A tryptophan on a helix is the most distinctive residue of the site studied here, which belongs to a DUF3887 domain-containing protein from Crocinitomix. Beside it lie helical phenylalanines and a strand whose backbone is available for pairing. All structures and binding effects described below were computed, and none was measured.

Target sequence: MFAVGLLFSSCSTDKAELVADDFHQKLDEGDYDYICDNLIDTEADESLPDNFREFFAQVDSWGAQTNRAKSMGFSKKYNNGVTTVKLEYEFDITEYHMYESMVLVERADGYKIFMCVMNSDKSTVDAKTSEY

Starting design, a 66-residue minibinder: EEEEEVEVEVESRESGGFMSIRIRLPDGREFNFAVARGRPVDEEELEDDLRSMLRFAREEARRRRR

Predicted complex (target, then binder):
């Protein structure tokens, strides 16, 4: 039992990371329809894509994101038959540094994003996503 | 001669789980916050987030004044 867990833990977030990479590429391209149609969870809340459209409008007003890098931290949790993954990123906007936390849920057809937080203050991002 | 004044823009809509806060210092620096999720942002959570962002911005202003 426990030996198998070690092998899978080293690869446990790869699929979620691919979805996050797709999200960031499309965000940089401004292809918000692609993100909302393909990458955002709708099983728990049908209106979540609409919330993300408002989020994209705000993030777009900040300017282009540069120097994006994935942070070392992550979490993966399993509760009541549902797996969630939290990924952390950093990036720059013009002259200031930003922190991002993204939370994804595993669905039948792959990982979907159900929460994204971006803030200049890392401790605020951490607090806002602390339940994951 | 005047004390530093910050500009604050808060966006939270009945559309549910979206919120943003922008704070701009007199020297032009901006601090930004945005959230998208399924669960709505209630008034208490918004107030806590705003308070945290103002505290952060004040600390950054003090740190950068030299």
């Amino acid at each position: 039992m426990f030996a198998v867990g070690l092998l899978f833990s080293s690869c446990s977030t790869d699929k979620a990371e691919l979805v996050a990479d797709d999200f960031h590429q499309k965000l940089d391209e401004g292809d918000y329809d692609y993100i909302c149609d393909n990458l955002i969870d709708t099983e728990a809340d049908e209106s979540l894509p609409d919330n993300f459209r408002e989020f994209f409008a705000q993030v777009d007003s900040w300017g282009a994101q540069t120097n994006r890098a994935k942070s070392m931290g992550f979490s993966k949790k399993y509760n009541n038959g549902v797996t969630t993954v939290k990924l952390e990123y950093e990036f720059d906007i013009t002259e200031y540094h930003m922190y991002e936390s993204m939370v994804l849920v595993e669905r039948a057809d792959g990982y979907k994003i159900f929460m994204c937080v971006m803030n200049s203050d890392k401790s605020t991002v951490d607090a806002k996503t602390s339940e994951y | 001669e005047e004390e530093e004044e910050v500009e604050v823009e808060v966006e939270s809509r009945e559309s549910g789980g979206f919120m943003s806060i922008r704070i701009r210092l007199p020297d032009g620096r901006e601090f930004n916050f945005a959230v998208a999720r399924g669960r709505p942002v209630d008034e208490e959570e918004l107030e806590d987030d705003l308070r945290s962002m103002l505290r952060f911005a004040r600390e950054e202003a003090r740190r950068r004044r030299r």

The binder's third strand paired with target Cys116, Met118 and Ser120, while its second strand lay against the helix bearing Phe55 and Trp62. Binder Glu45 and Asp49 formed salt bridges with target Lys128. Each trial was compared with the baseline, the best design up to that point.

## Trial 1: positions 31 and 45

Mutating binder Phe31 to Gln and Glu45 to Arg made predicted binding much weaker, and no reliable complex emerged. Phe31, on the third strand, had rested against target Ser120, and helical Glu45 had paired with target Lys128. Arginine probably turned that attraction into repulsion, although the loss of the ring may also have mattered.

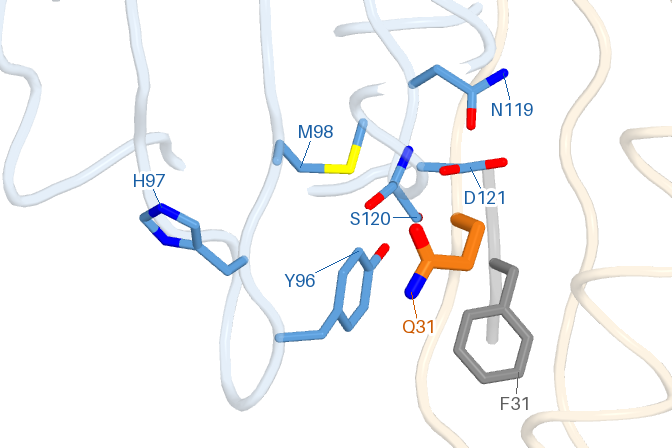
Phe31 to Gln, overlaid on the earlier pose near target Asn119, Ser120 and Asp121, with the old side chain gray, the new one orange and target residues blue. The close-ups each come from a single predicted structure, whose polar contacts are dashed; only those that persist from model to model count as bonds in the text.

## Trial 2: position 35

With binder Val35 changed to Ile, computed binding went up, and this design became the baseline. Valine had touched target Val117 and Lys128, whereas isoleucine touched Val117 and Met115. Both side chains are β-branched and suit a strand, but the extra carbon probably covered the target's hydrophobic surface better.

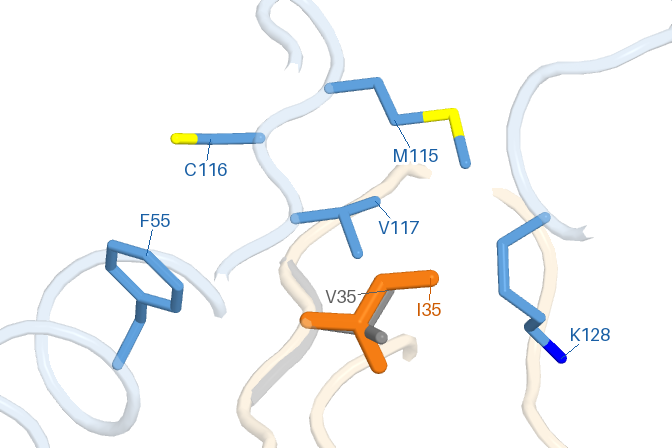
Val35 to Ile, with target Met115, Val117 and Lys128.

## Trial 3: positions 29 and 38

Binder Arg29 to Tyr with Gly38 to Ala left the score essentially level, so neither was kept. Tyrosine leaned on target Tyr96, as arginine had. In the loop after the third strand, alanine, like glycine, only grazed target Asp45, Leu48 and Phe114.

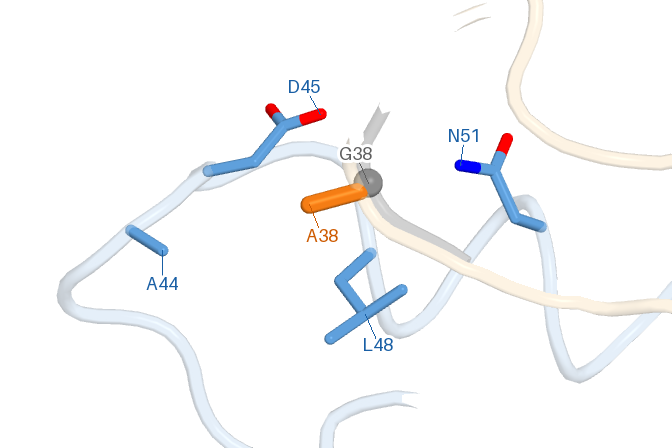
Gly38 to Ala, with target Ala44, Asp45, Leu48 and Asn51.

## Trial 4: positions 18 and 33

The combination of binder Phe18 to Tyr and Phe33 to Trp was strongly disfavored by the calculation, which found no dependable pose. Phe18 had lain across target Asn51, Glu54, Phe55 and Gln58, and Phe33 against Val117, Asn119 and Lys128. Either the added hydroxyl or the larger ring may have overfilled a close fit.

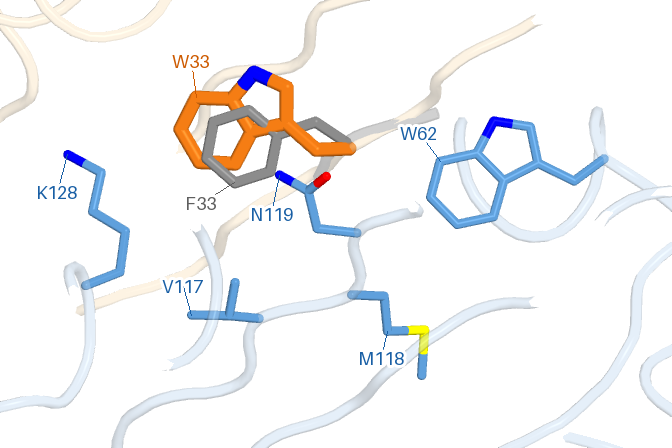
Phe33 to Trp, with target Val117, Asn119 and Lys128.

## Trial 5: position 36

Binder Ala36 to Glu underperformed severely in silico, leaving the placement uncertain. The alanine methyl had sat against target Phe52 and Phe55, with its backbone hydrogen-bonded to Cys116. A longer, charged side chain would probably be both crowded and poorly solvated there.

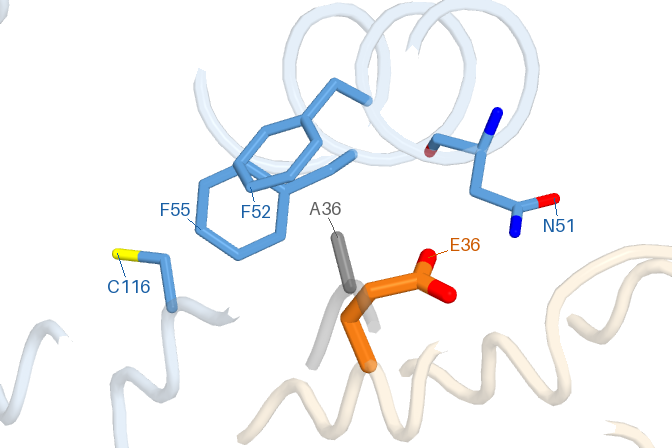
Ala36 to Glu, overlaid on the earlier pose beside target Phe52, Phe55 and Cys116.

## Trial 6: position 34

Changing binder Ala34 to Ile gave a design that was inferior by the score. Isoleucine retained alanine's contacts with target Phe55 and Trp62 and the backbone bond to Met118, and added packing against Gln58 and Met118. Extra contact thus brought no predicted benefit, perhaps because the bulk strained the fit between the paired strands and the target helix.

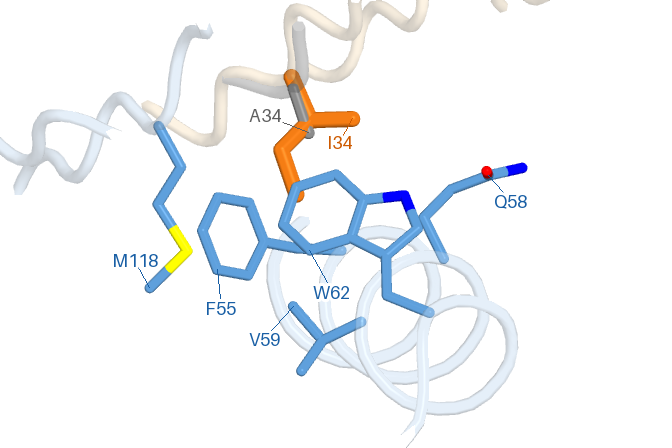
Ala34 to Ile, with target Phe55, Gln58, Trp62 and Met118.

## Trial 7: positions 29 and 32

When binder Arg29 went to Trp and Asn32 to Gln, computed binding fell sharply and the pose became unreliable. Arg29 had met target Tyr96. Asn32 had hydrogen-bonded to Trp62, touched Met98 and made backbone bonds to Ser120. Lengthening the amide may have disturbed this arrangement, but the tryptophan could also have been responsible.

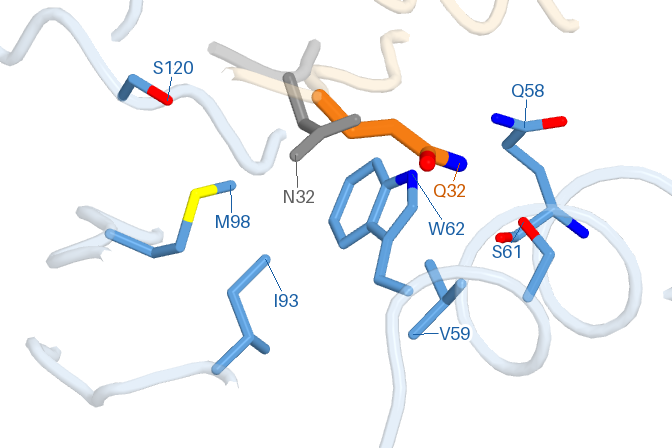
Asn32 to Gln, overlaid on the earlier pose near target Trp62, Met98 and Ser120.

## Trial 8: positions 22 and 49

Predicted binding was weaker after binder Arg22 to Met and Asp49 to Asn. In the baseline, position 22 had no lasting contact with the target, and methionine added none. Helical Asp49 had formed a salt bridge with target Lys128, which neutral asparagine merely brushed, making the lost charge the likelier cause.

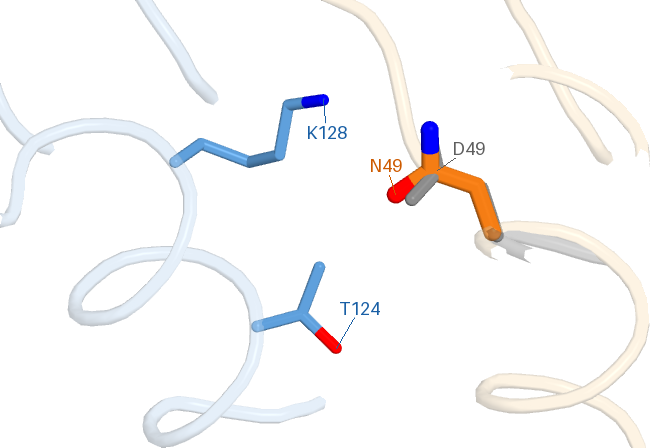
Asp49 to Asn, with target Thr124 and Lys128.

## Trial 9: positions 37 and 45

Binder Arg37 to Gln with Glu45 to His proved far inferior by the score. Glutamine preserved the loop's backbone bond to target Asn51 and its contact with Met115, while removing a positive charge near Lys128. Histidine, however, lost the salt bridge to Lys128. That loss plausibly outweighed any relief of repulsion, though the mutations were not tested separately.

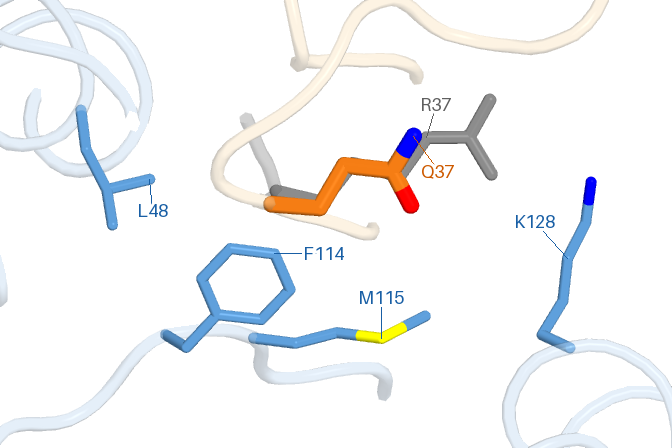
Arg37 to Gln, with target Met115 and Lys128.

## Trial 10: positions 30 and 32

Mutating binder Glu30 to Pro and Asn32 to Phe was heavily disfavored by the calculation, and no credible complex was obtained. Glu30 had contacted target Tyr96, and Asn32 had engaged Trp62, Met98 and Ser120. Proline lacks a backbone NH and can distort a strand, while phenylalanine cannot make the amide's hydrogen bond. This trial could not distinguish the two effects.

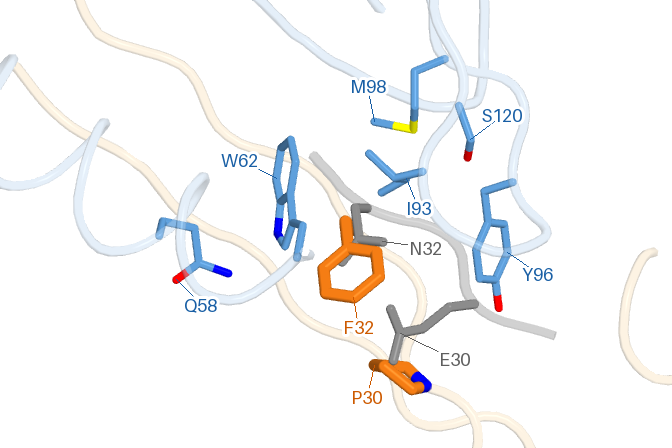
Asn32 to Phe and Glu30 to Pro, with target Trp62, Ile93, Tyr96 and Met98.

## Trial 11: position 66

Binder Arg66 to Gln left computed binding about the same and was not retained. Neither side chain at this terminal position made steady contact with the target.

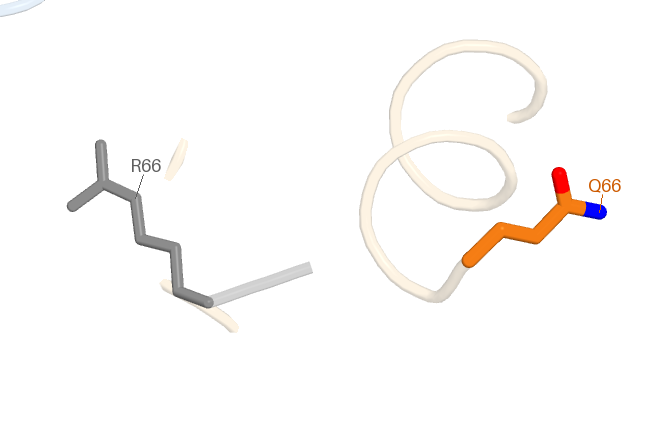
Arg66 to Gln, with the old binder overlaid on the new pose and no target residue near enough to draw.

## Trial 12: position 13

Replacing binder Arg13 with His produced a variant that underperformed in silico. Histidine in this loop still touched target Glu54, but a hydrogen bond replaced the salt bridge. The acid appears to prefer a fully charged partner.

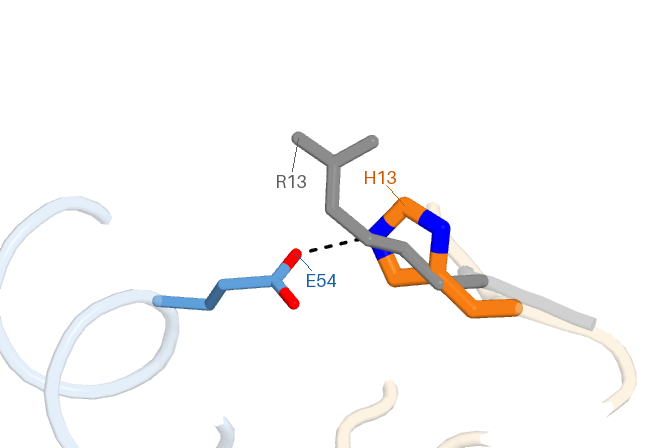
Arg13 to His, with target Glu54.

## Trial 13: positions 13 and 32

Binder Arg13 to Thr with Asn32 to Pro made predicted binding far weaker, with no trustworthy pose. Threonine could not maintain the salt bridge to target Glu54, and proline lacked the backbone NH for pairing with Ser120. Both losses may have contributed.

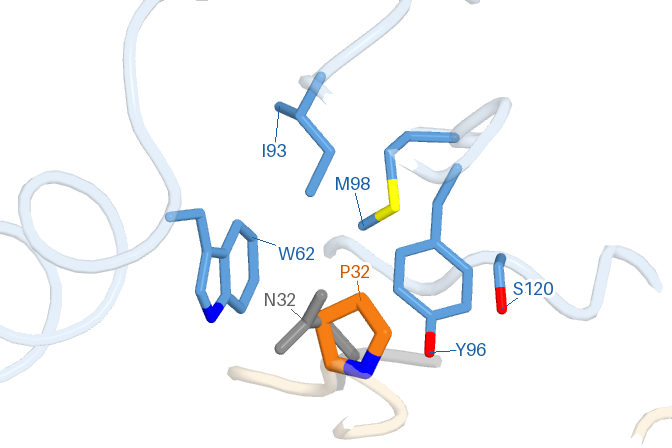
Asn32 to Pro, with target Trp62, Met98 and Ser120.

## Trial 14: position 31

Computed binding went down when binder Phe31 became Leu. Leucine still touched target Ser120, and binder Arg29 and Glu30 gained backbone bonds to Tyr96, so the contacts did not explain the decline.

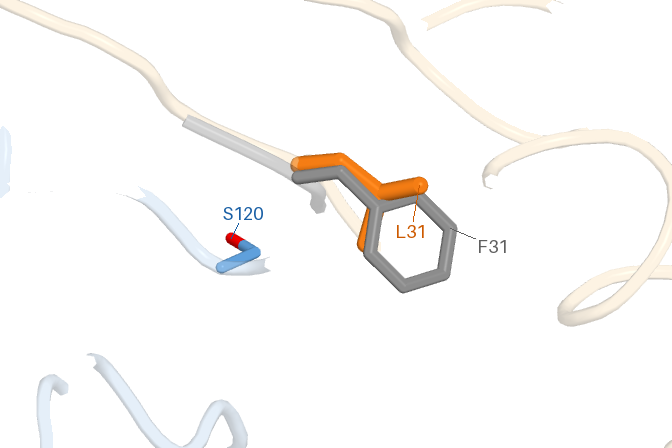
Phe31 to Leu, with target Ser120.

## Trial 15: position 17

Binder Gly17 to Gln was strongly disfavored by the calculation, and the binder could no longer be placed with confidence. This loop glycine had made a backbone hydrogen bond to target Asn51. The loop may require a conformation, or a closeness of approach, that a side chain hinders.

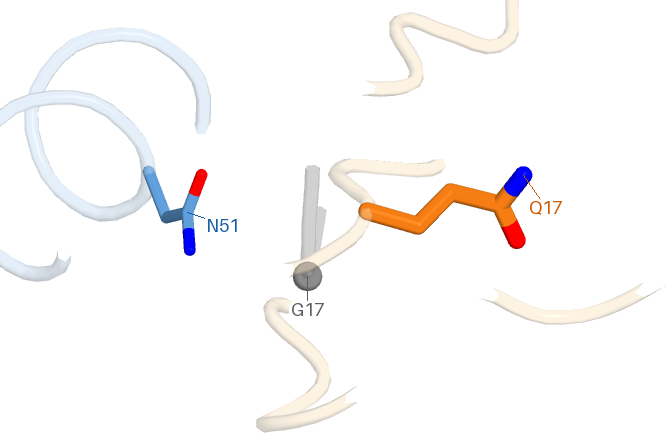
Gly17 to Gln, overlaid on the earlier pose beside target Asn51.

## Trial 16: positions 32 and 38

Binder Asn32 to Phe with Gly38 to Ala outperformed the baseline in silico, and both mutations were carried forward. Phenylalanine gave up the hydrogen bond to target Trp62 but kept the Ser120 backbone bonds, and extended its packing beyond Trp62 and Met98 to Ile93 and Tyr96. Ala38 remained peripheral, as in trial 3. Filling this hydrophobic pocket was therefore the likelier source of the gain, which in turn cast suspicion on the proline in trial 10.

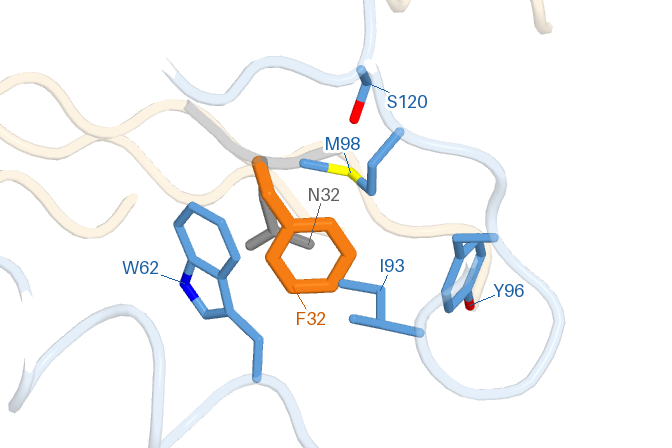
Asn32 to Phe, with target Trp62, Ile93, Tyr96 and Met98.

## Trial 17: position 32

Changing binder Phe32 to Gln drove computed binding steeply down. Glutamine restored a hydrogen bond to target Trp62 and kept the Ser120 pairing, but lost Ile93 and Tyr96. With Ala38 unchanged, the comparison suggested that hydrophobic filling mattered more here than a polar bond.

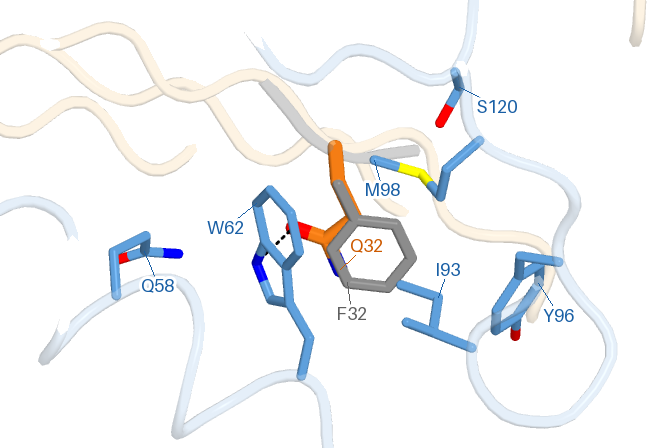
Phe32 to Gln, with target Trp62, Ile93, Tyr96 and Met98.

## What the predictions favor

The best design came from trial 16. It carried Val35 to Ile, Asn32 to Phe and Gly38 to Ala, had a confidently modelled interface, and was far superior to the starting design by the score.

Final sequence: EEEEEVEVEVESRESGGFMSIRIRLPDGREFFFAIARARPVDEEELEDDLRSMLRFAREEARRRRR

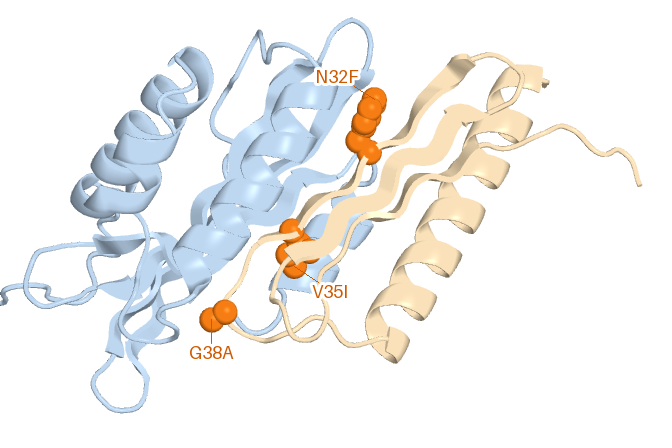
The final complex, with the target pale blue, the binder pale orange and side chains that differ from the start as orange spheres.

The predictions favor a binder strand that pairs with target Cys116, Met118 and Ser120 and carries side chains matched to the available space. Binder position 32 is best served by phenylalanine among target Trp62, Ile93, Tyr96 and Met98, and position 35 by isoleucine over Met115 and Val117. Binder positions 34 and 36, facing the target's aromatic helix residues, favor alanine. Gly17 and Phe31 are worth keeping, as are Phe18 and Phe33, although those two were only changed together.

Around this core, the calculations favor arginine at binder position 13 opposite target Glu54 and, on the evidence of paired mutations, acids at 45 and 49 opposite Lys128. They argue against bulk at 34, an acid at 36, glutamine at 17 or 32, lost salt bridges and, probably, proline in the pairing strand.